# Mutating a nanobody against an actinomycete thioredoxin family protein

The target was a thioredoxin family protein from Actinomycetes, possibly a single domain of it. Its binding site consisted mostly of loops, where hydrophobic side chains lay among accessible backbone groups.

Target sequence: MRVELLVVPDCVNEDGALRLLRSSLDEVGLGKVSVNVVVIDSQSAAERHRFVGSPTILIDGVDPFAVTDAVPALACRMYPGGQGVPDGRELRHALKRAAAANHG

Starting nanobody sequence: QVQLQESGGGLVQPGGSLRLSCAASGFSISNYNMSWVRQAPGEGREWVSSISPDGKERYYDDSVKGRFTIARDNVKNTLYLLMDSLKSDDTAVYYCTTIMPLPGQPFLTNVWGQGTQVTVSS

The predicted pose of the binder on its target:
């Protein structure tokens, strides 16, 4: 399993997102999975990653909180509930689904 | 009802200036990143600029950097794009947009305005 955290430079939510990812991985029994931080500092990088805002979490290259009809952009990202990071329960569900797919 | 309405477009000569406005209703922009996206006839959508909820982080496509300024007035619930040194390549329909959850929907989506036409020609 590959877990990536995509952020713009100096993202105020980077530390919160890292802590959420680390605790979520530990709770679902994936404590050995490392989180790779990728800095998105240009529009061309945003387009290549289909990056719609900071922070974005990819699990095996897939954004579990995908945005319909999105245009890649250097931007801040808001999650449901008006938060700068996703809901921990939804993130753990996504991690469990990805782990199950690897055994399928 | 969530709505975005752009205005301020028009016909302008190269080197001219325009100020676009985007009035939001049905939600407060103060909680959301706001963006400008443009589309010329027969082309795909092109991101232009974004601004963070508090206005402290502003981002621009390289083609407009130094010429365009994004701004917001959270009290008036309005987004702006100040365009200087306009070129023919800036001719497009300009949309304001934001990514937000809609009531009753399990996912995030872009909410779009109807757009305002900017035409730069001699």
């Amino acid at each position: 399993m590959r877990v990536e955290l995509l952020v713009v430079p100096d993202c105020v939510n980077e530390d919160g997102a890292l802590r959420l990812l680390r605790s979520s991985l530990d709770e679902v029994g994936l404590g050995k999975v490392s989180v790779n931080v990728v800095v998105i500092d240009s529009q061309s990088a945003a387009e290549r990653h289909r990056f719609v805002g900071s922070p974005t979490i990819l699990i095996d290259g897939v954004d579990p909180f995908a945005v319909t009809d999105a245009v890649p952009a250097l931007a801040c990202r808001m999650y449901p509930g008006g938060q700068g990071v996703p809901d921990g329960r939804e993130l753990r569900h996504a991690l469990k689904r990805a782990a199950a797919a690897n055994h399928g | 009802q969530v709505q975005l309405q752009e205005s301020g477009g028009g016909l302008v000569q190269p080197g001219g200036s325009l100020r676009l406005s985007c009035a939001a209703s049905g939600f407060s922009i103060s909680n959301y990143n706001m963006s400008w996206v443009r589309q010329a006839p027969g082309e795909g959508r092109e991101w232009v600029s974004s601004i963070s909820p508090d206005g402290k982080e502003r981002y621009y496509d390289d083609s407009v950097k130094g010429r365009f300024t994004i701004a917001r007035d959270n009290v008036k619930n309005t987004l702006y794009l100040l365009m200087d040194s306009l070129k023919s390549d800036d001719t497009a329909v300009y949309y304001c947009t934001t990514i937000m959850p809609l009531p009753g929907q399990p996912f995030l989506t872009n909410v779009w305005g109807q757009g305002t036409q900017v035409t730069v020609s001699s």

Residues were numbered sequentially along each chain, without an antibody scheme. Initially, the binder's CDR1 and CDR2 loops met target Leu74 to Cys76, while CDR3 contacted target Val52, Val67 to Asp69, and Pro80. In the binder's framework, Arg45 and Trp112 engaged target Asp69 and Val71, and Trp47 lay against target Gln43, Ala73 and Leu74.

All structures and binding outcomes were model predictions, and experiments might show otherwise.

## 1. L108F

Predicted binding after L108F was better than that of the starting design, and the mutation was kept. In CDR3, Leu108 had rested on target Val67 and Pro80 and formed a backbone hydrogen bond with Thr68. Phenylalanine preserved these contacts, reached target Phe65 and Tyr79, and added hydrogen bonds from its backbone to Ala66 and Thr68. The larger, flat ring probably fitted this hydrophobic patch more fully.

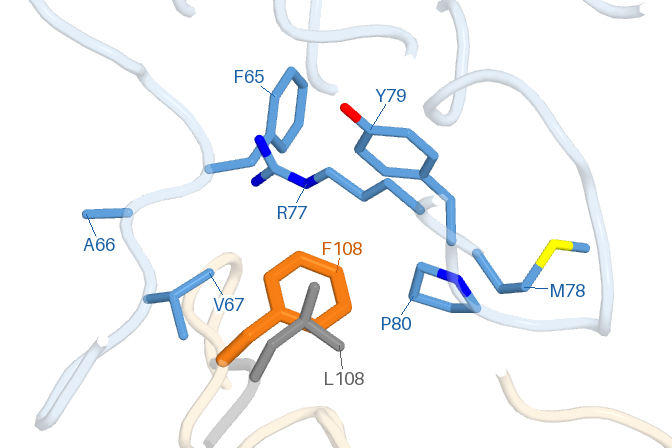
L108F, with the old side chain in gray, the new one in orange, and target residues including Phe65, Val67, Tyr79 and Pro80 in blue. Each close-up shows one of several predicted models, with close polar atoms joined by dashes; the text counts only contacts that most of the models share.

## 2. P101R and N110R

Against the best design so far, P101R with N110R was predicted to win on binding, and both CDR3 mutations were retained. Binder Pro101 had only grazed target Pro80, whereas Arg101 formed a salt bridge with target Glu90. Binder Arg110 kept the asparagine's backbone hydrogen bond with target Thr68 and also lay against Asp69 and Val71, although binder Phe108 lost its bond to Ala66. Positive charge plausibly suited these acidic surroundings, but neither mutation was tested alone.

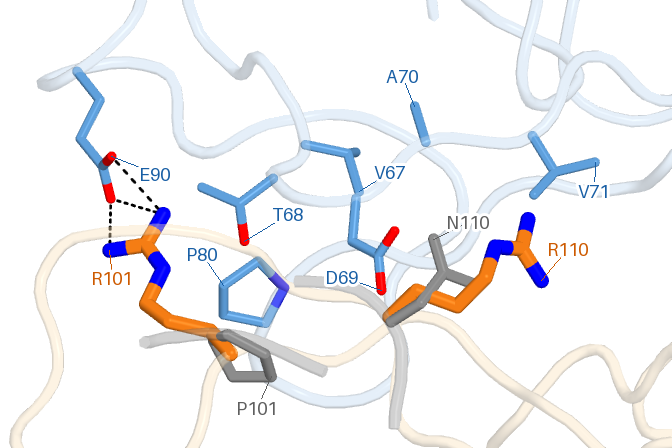
P101R and N110R with target Thr68, Asp69, Val71, Pro80 and Glu90.

## 3. Y59L

Y59L sharply reduced predicted binding and was discarded. In CDR2, Tyr59 had covered target Val8, Leu74 and Ala75, and the leucine variant could not be placed reliably on the target. Leucine is also hydrophobic, so the result suggested a need for the breadth or reach of the tyrosine side chain.

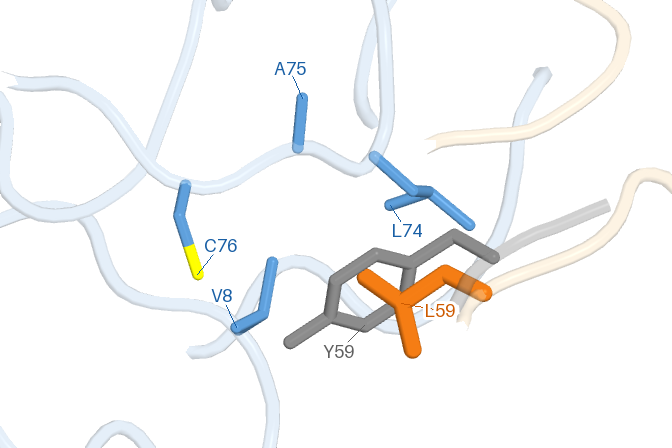
Y59L beside target Val8, Leu74 and Ala75.

## 4. N33I

Computed binding after N33I was far worse than that of the best design so far, and asparagine stayed. This CDR1 residue had nestled against target Cys76 and hydrogen-bonded to its backbone. The variant yielded no dependable complex, perhaps because isoleucine's branched, nonpolar side chain could not supply that bond.

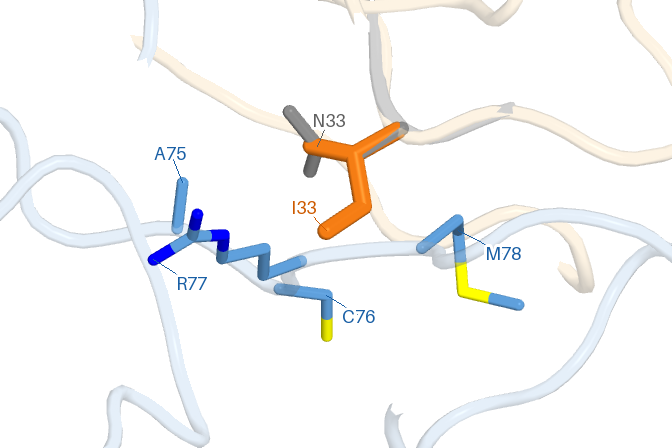
N33I, overlaid on the earlier design's pose, near target Ala75, Cys76 and Met78.

## 5. F107E

F107E roughly tied with the best design so far on predicted binding and was not adopted. In CDR3, Phe107 had leaned on target Thr68, which glutamate only brushed. Exchanging a ring for a charge with so little effect implied that this contact contributed little.

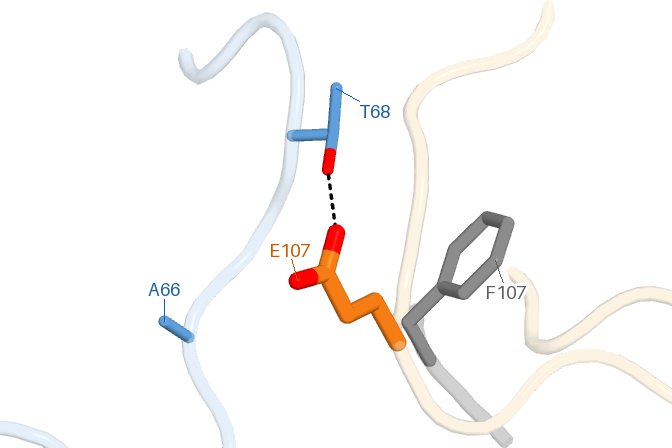
F107E next to target Ala66 and Thr68.

## 6. F108V

F108V greatly weakened modelled binding and was rejected. Binder Phe108 had spanned target Phe65, Val67, Tyr79 and Pro80 while its backbone bonded to Thr68. With valine, no convincing binding arrangement emerged. The short side chain was probably unable to fill the patch, consistent with phenylalanine's earlier advantage over leucine.

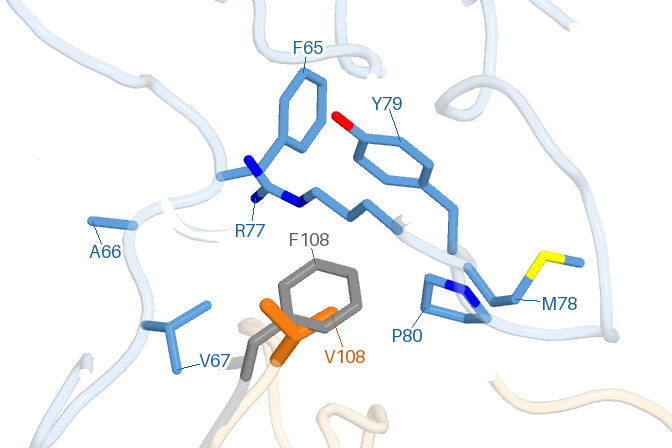
F108V among target Phe65, Val67, Tyr79 and Pro80.

## 7. P53I

With P53I, expected binding fell far below that of the best design so far, so proline remained. In CDR2, Pro53 had sat against target Met78, and the variant's placement was too uncertain to assign contacts. Proline restricts the backbone and may have held the loop in a shape suited to the target.

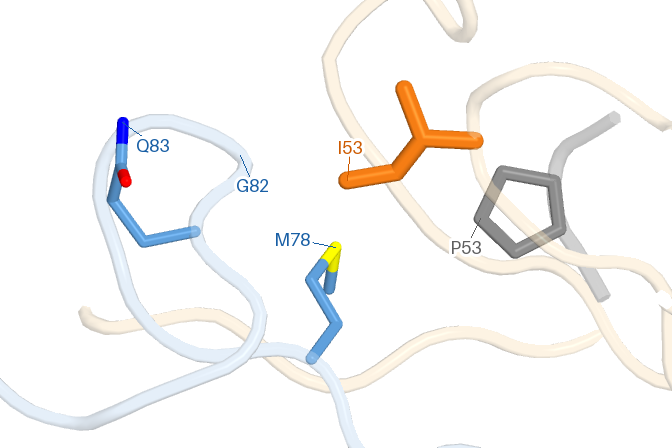
P53I near target Met78, Gly82 and Gln83.

## 8. R101P and R110Q

Against the best design so far, R101P with R110Q lost on predicted binding, and both arginines stayed. Restoring binder Pro101 removed the salt bridge to target Glu90. Binder Gln110 touched target Ala70 and bonded to the Val71 backbone, replacing the arginine's backbone bond with Thr68 and its packing against Asp69 and Val71.

Elsewhere, binder Arg45 exchanged its salt bridge with target Asp69 for contact with Val71, and binder Phe108 lost its hydrogen bonds to Thr68. The cost could not be divided between the mutations.

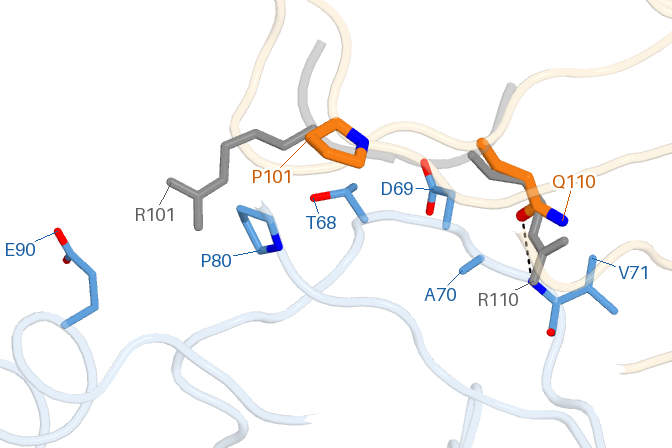
R101P and R110Q with target Thr68, Asp69, Ala70, Val71 and Glu90.

## 9. S50G

S50G caused a large drop in computed binding and was set aside. In CDR2, Ser50 had hydrogen-bonded to the backbone of target Leu74 and contacted Ala75. No reliable complex was obtained with glycine, which lacks the hydroxyl group and may also have loosened the binder's backbone.

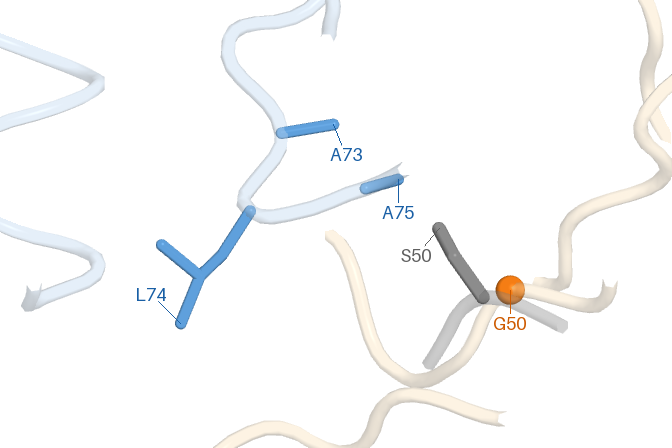
S50G alongside target Ala73, Leu74 and Ala75.

## 10. N33E and R110K

Predicted binding after N33E and R110K was much poorer than that of the best design so far, and neither was kept. Binder Asn33 had bonded to target Cys76, and binder Arg110 had engaged Thr68, Asp69 and Val71. The variant had no well-defined position on the target. Since lysine preserved the positive charge, the longer, acidic glutamate seemed the likelier cause, although this round did not isolate it.

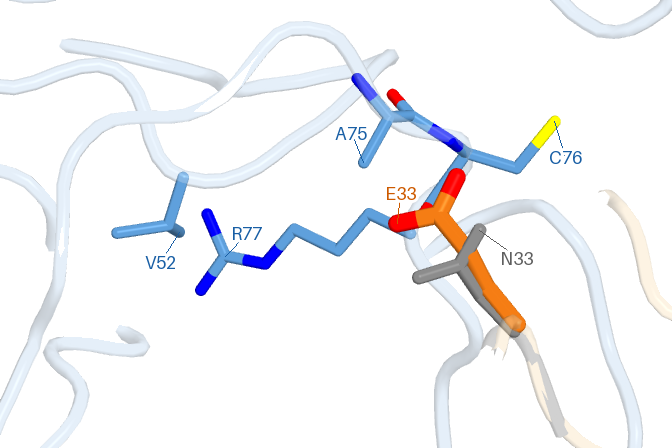
N33E, superimposed on the earlier design's pose, with target Val52, Ala75, Cys76 and Arg77.

## 11. I99V and T109L

I99V with T109L lost heavily to the best design so far on modelled binding, and the pair was dropped. In CDR3, Ile99 had contacted target Val52 and Val67, and Thr109 had hydrogen-bonded to target Thr68. The variant could not be positioned with confidence. Either the shorter hydrophobic side chain or the missing hydroxyl could have been responsible, or both together.

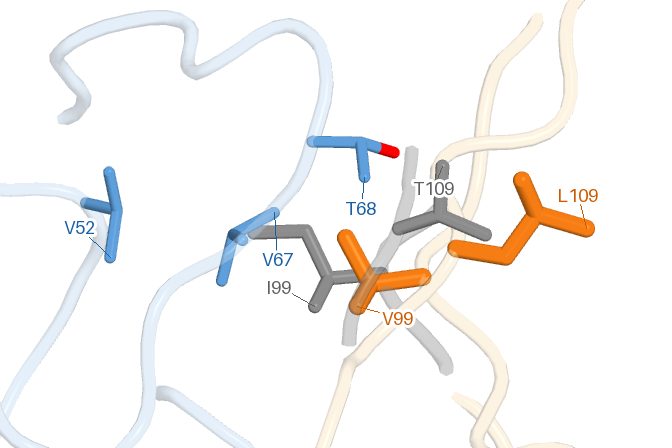
I99V and T109L beside target Val52, Val67 and Thr68.

## 12. N33S and E57R

Together, N33S and E57R boosted predicted binding, and both were carried forward. Binder Ser33 reproduced the asparagine's contact with target Cys76, including the hydrogen bond to its backbone. In CDR2, Glu57 had skimmed target Val12 and Cys76, and Arg57 did likewise while also approaching target Asp10. These small differences did not explain the gain. Reversing the charge near an aspartate may have helped, but the separate effects remained unknown.

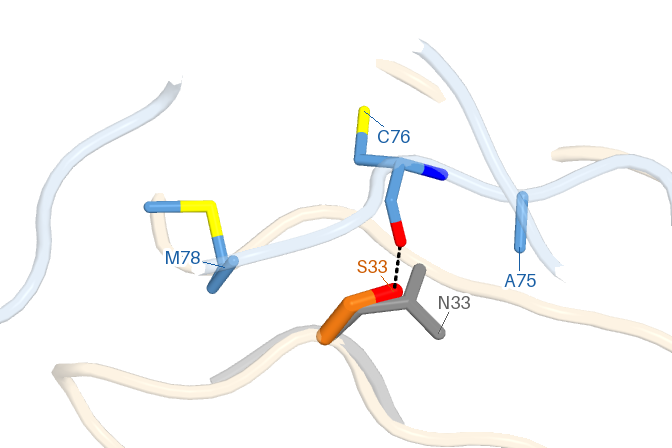
N33S next to target Ala75, Cys76 and Met78.

## 13. S33M

After S33M, computed binding was far weaker than that of the best design so far, and serine was retained. Binder Ser33 had bonded to the target Cys76 backbone, whereas methionine gave no trustworthy complex. Taken with the isoleucine and glutamate variants, this suggested that the position needed a small, neutral side chain capable of hydrogen bonding.

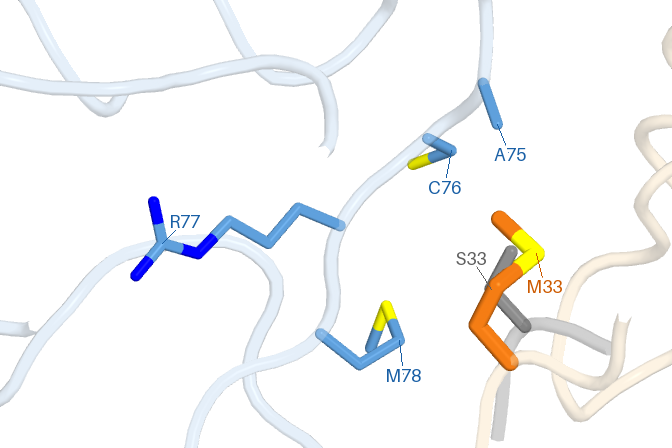
S33M near target Ala75, Cys76, Arg77 and Met78.

## 14. F108L and R110Q

F108L with R110Q was predicted to lose to the best design so far on binding and was not adopted. Binder Leu108 still met target Val67 and Pro80 but gave up Phe65, Tyr79 and the hydrogen bonds to Thr68. Binder Gln110 again traded the arginine's contacts for target Ala70 and the Val71 backbone.

Binder Thr109 also lost its bond to target Thr68, and binder Arg45 and Trp112 lost theirs to Asp69, with Arg45 gaining contact with Val71. The resemblance to round 8 hinted that R110Q disturbed this network, though it was never tested alone.

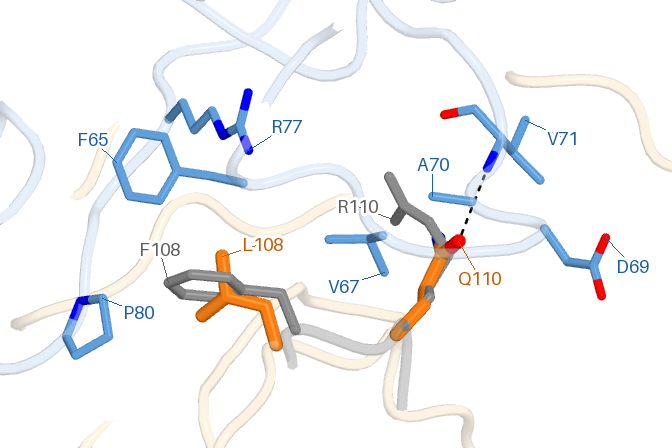
F108L and R110Q with target Phe65, Val67, Asp69, Ala70, Val71 and Pro80.

## 15. N31L

N31L improved modelled binding and was kept. In CDR1, Asn31 had made only glancing contact with target Met78 and Gly82, while leucine settled against Gly82. Glycine leaves its backbone accessible, which probably gave the nonpolar side chain a surface to cover.

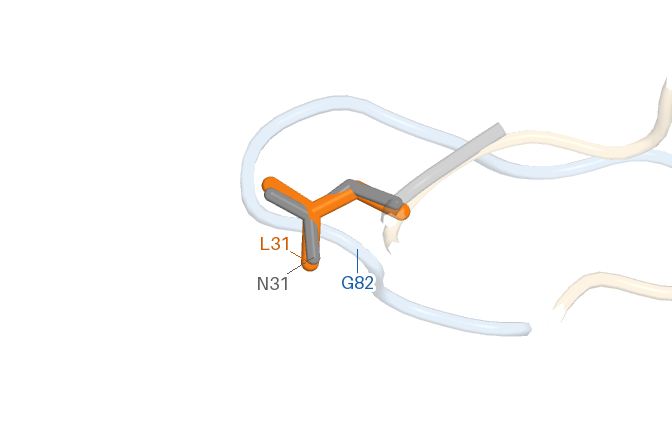
N31L beside target Gly82.

## 16. F108W

Predicted binding after F108W was far worse than that of the best design so far, so phenylalanine stayed. At this stage binder Phe108 contacted target Phe65, Val67 and Pro80 and bonded to Thr68 through its backbone. Tryptophan maintained all of these and added target Met78 and Tyr79, so the contacts did not account for the loss. The bulkier ring may have crowded the patch.

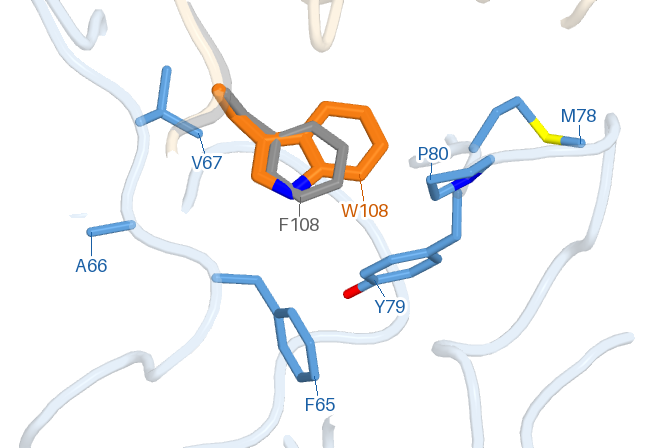
F108W among target Phe65, Val67, Met78, Tyr79 and Pro80.

## 17. Y32I

Y32I trailed the best design so far in expected binding and was discarded. Both tyrosine and isoleucine at this CDR1 position scarcely reached target Met78, leaving the decline unexplained by direct contacts. The tyrosine may instead have supported the loop between binder Leu31 and Ser33.

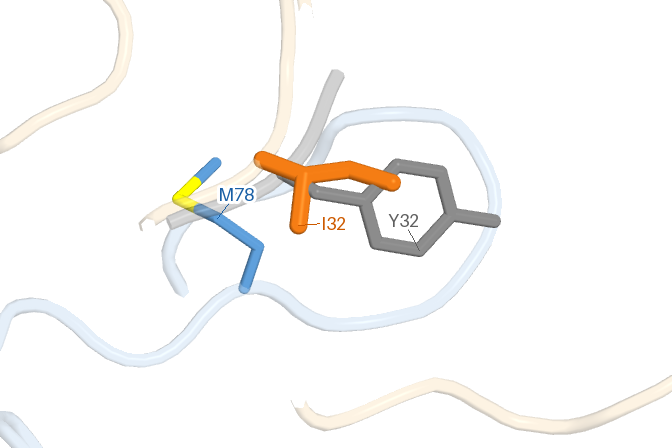
Y32I near target Met78.

## 18. P53Y

P53Y reduced predicted binding and was rejected. Like binder Pro53, tyrosine lay against target Met78, so no lost contact explained the result. The penalty was milder than with the smaller isoleucine, pointing to the loss of proline's backbone constraint more than to bulk alone.

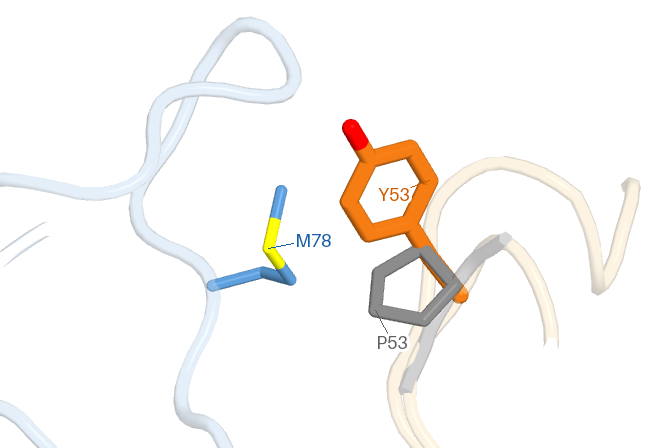
P53Y next to target Met78.

## Final design and the target's preferences

The overall best design emerged in round 15 and carried N31L, N33S, E57R, P101R, L108F and N110R. Its predicted binding was far better than that of the starting nanobody, and its interface was modelled with confidence. In this complex, binder Arg57 hydrogen-bonded to the backbone of target Asp10.

Final sequence: QVQLQESGGGLVQPGGSLRLSCAASGFSISLYSMSWVRQAPGEGREWVSSISPDGKRRYYDDSVKGRFTIARDNVKNTLYLLMDSLKSDDTAVYYCTTIMRLPGQPFFTRVWGQGTQVTVSS

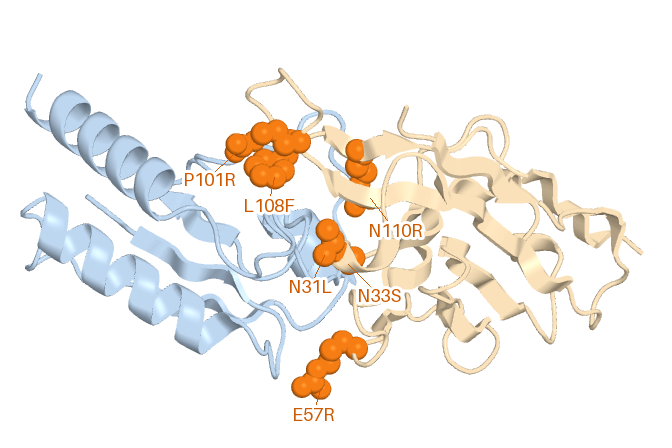
The whole final complex, with the target in pale blue, the binder in pale orange, and side chains that differ from the start as orange spheres.

The predictions favored hydrophobic side chains of well-matched size. At binder position 108, phenylalanine suited target Phe65, Val67 and Pro80 better than leucine, valine or tryptophan. Binder Tyr59 was preferred over target Val8, Leu74 and Ala75, as were Pro53 against target Met78 and Leu31 against target Gly82. Binder Trp47 and Ile99 provided further packing, though their individual contributions were not tested.

Along the target backbone at Leu74 and Cys76, the predictions favored small hydrogen-bonding residues: serine at binder position 50, and serine or asparagine at 33. Near target Asp10, Glu90 and Asp69, they favored designs with arginine at binder positions 57, 101 and 110, respectively, although each arrived in a paired mutation. Binder residues 108 to 110 held target Thr68, while framework Arg45 and Trp112 held Asp69.

The changes to avoid, on these predictions, were longer or nonpolar side chains at binder position 33, glycine at 50, the tested replacements of Tyr32, Pro53, Tyr59 and Phe108, and combinations that disrupted the polar network around target Thr68 and Asp69.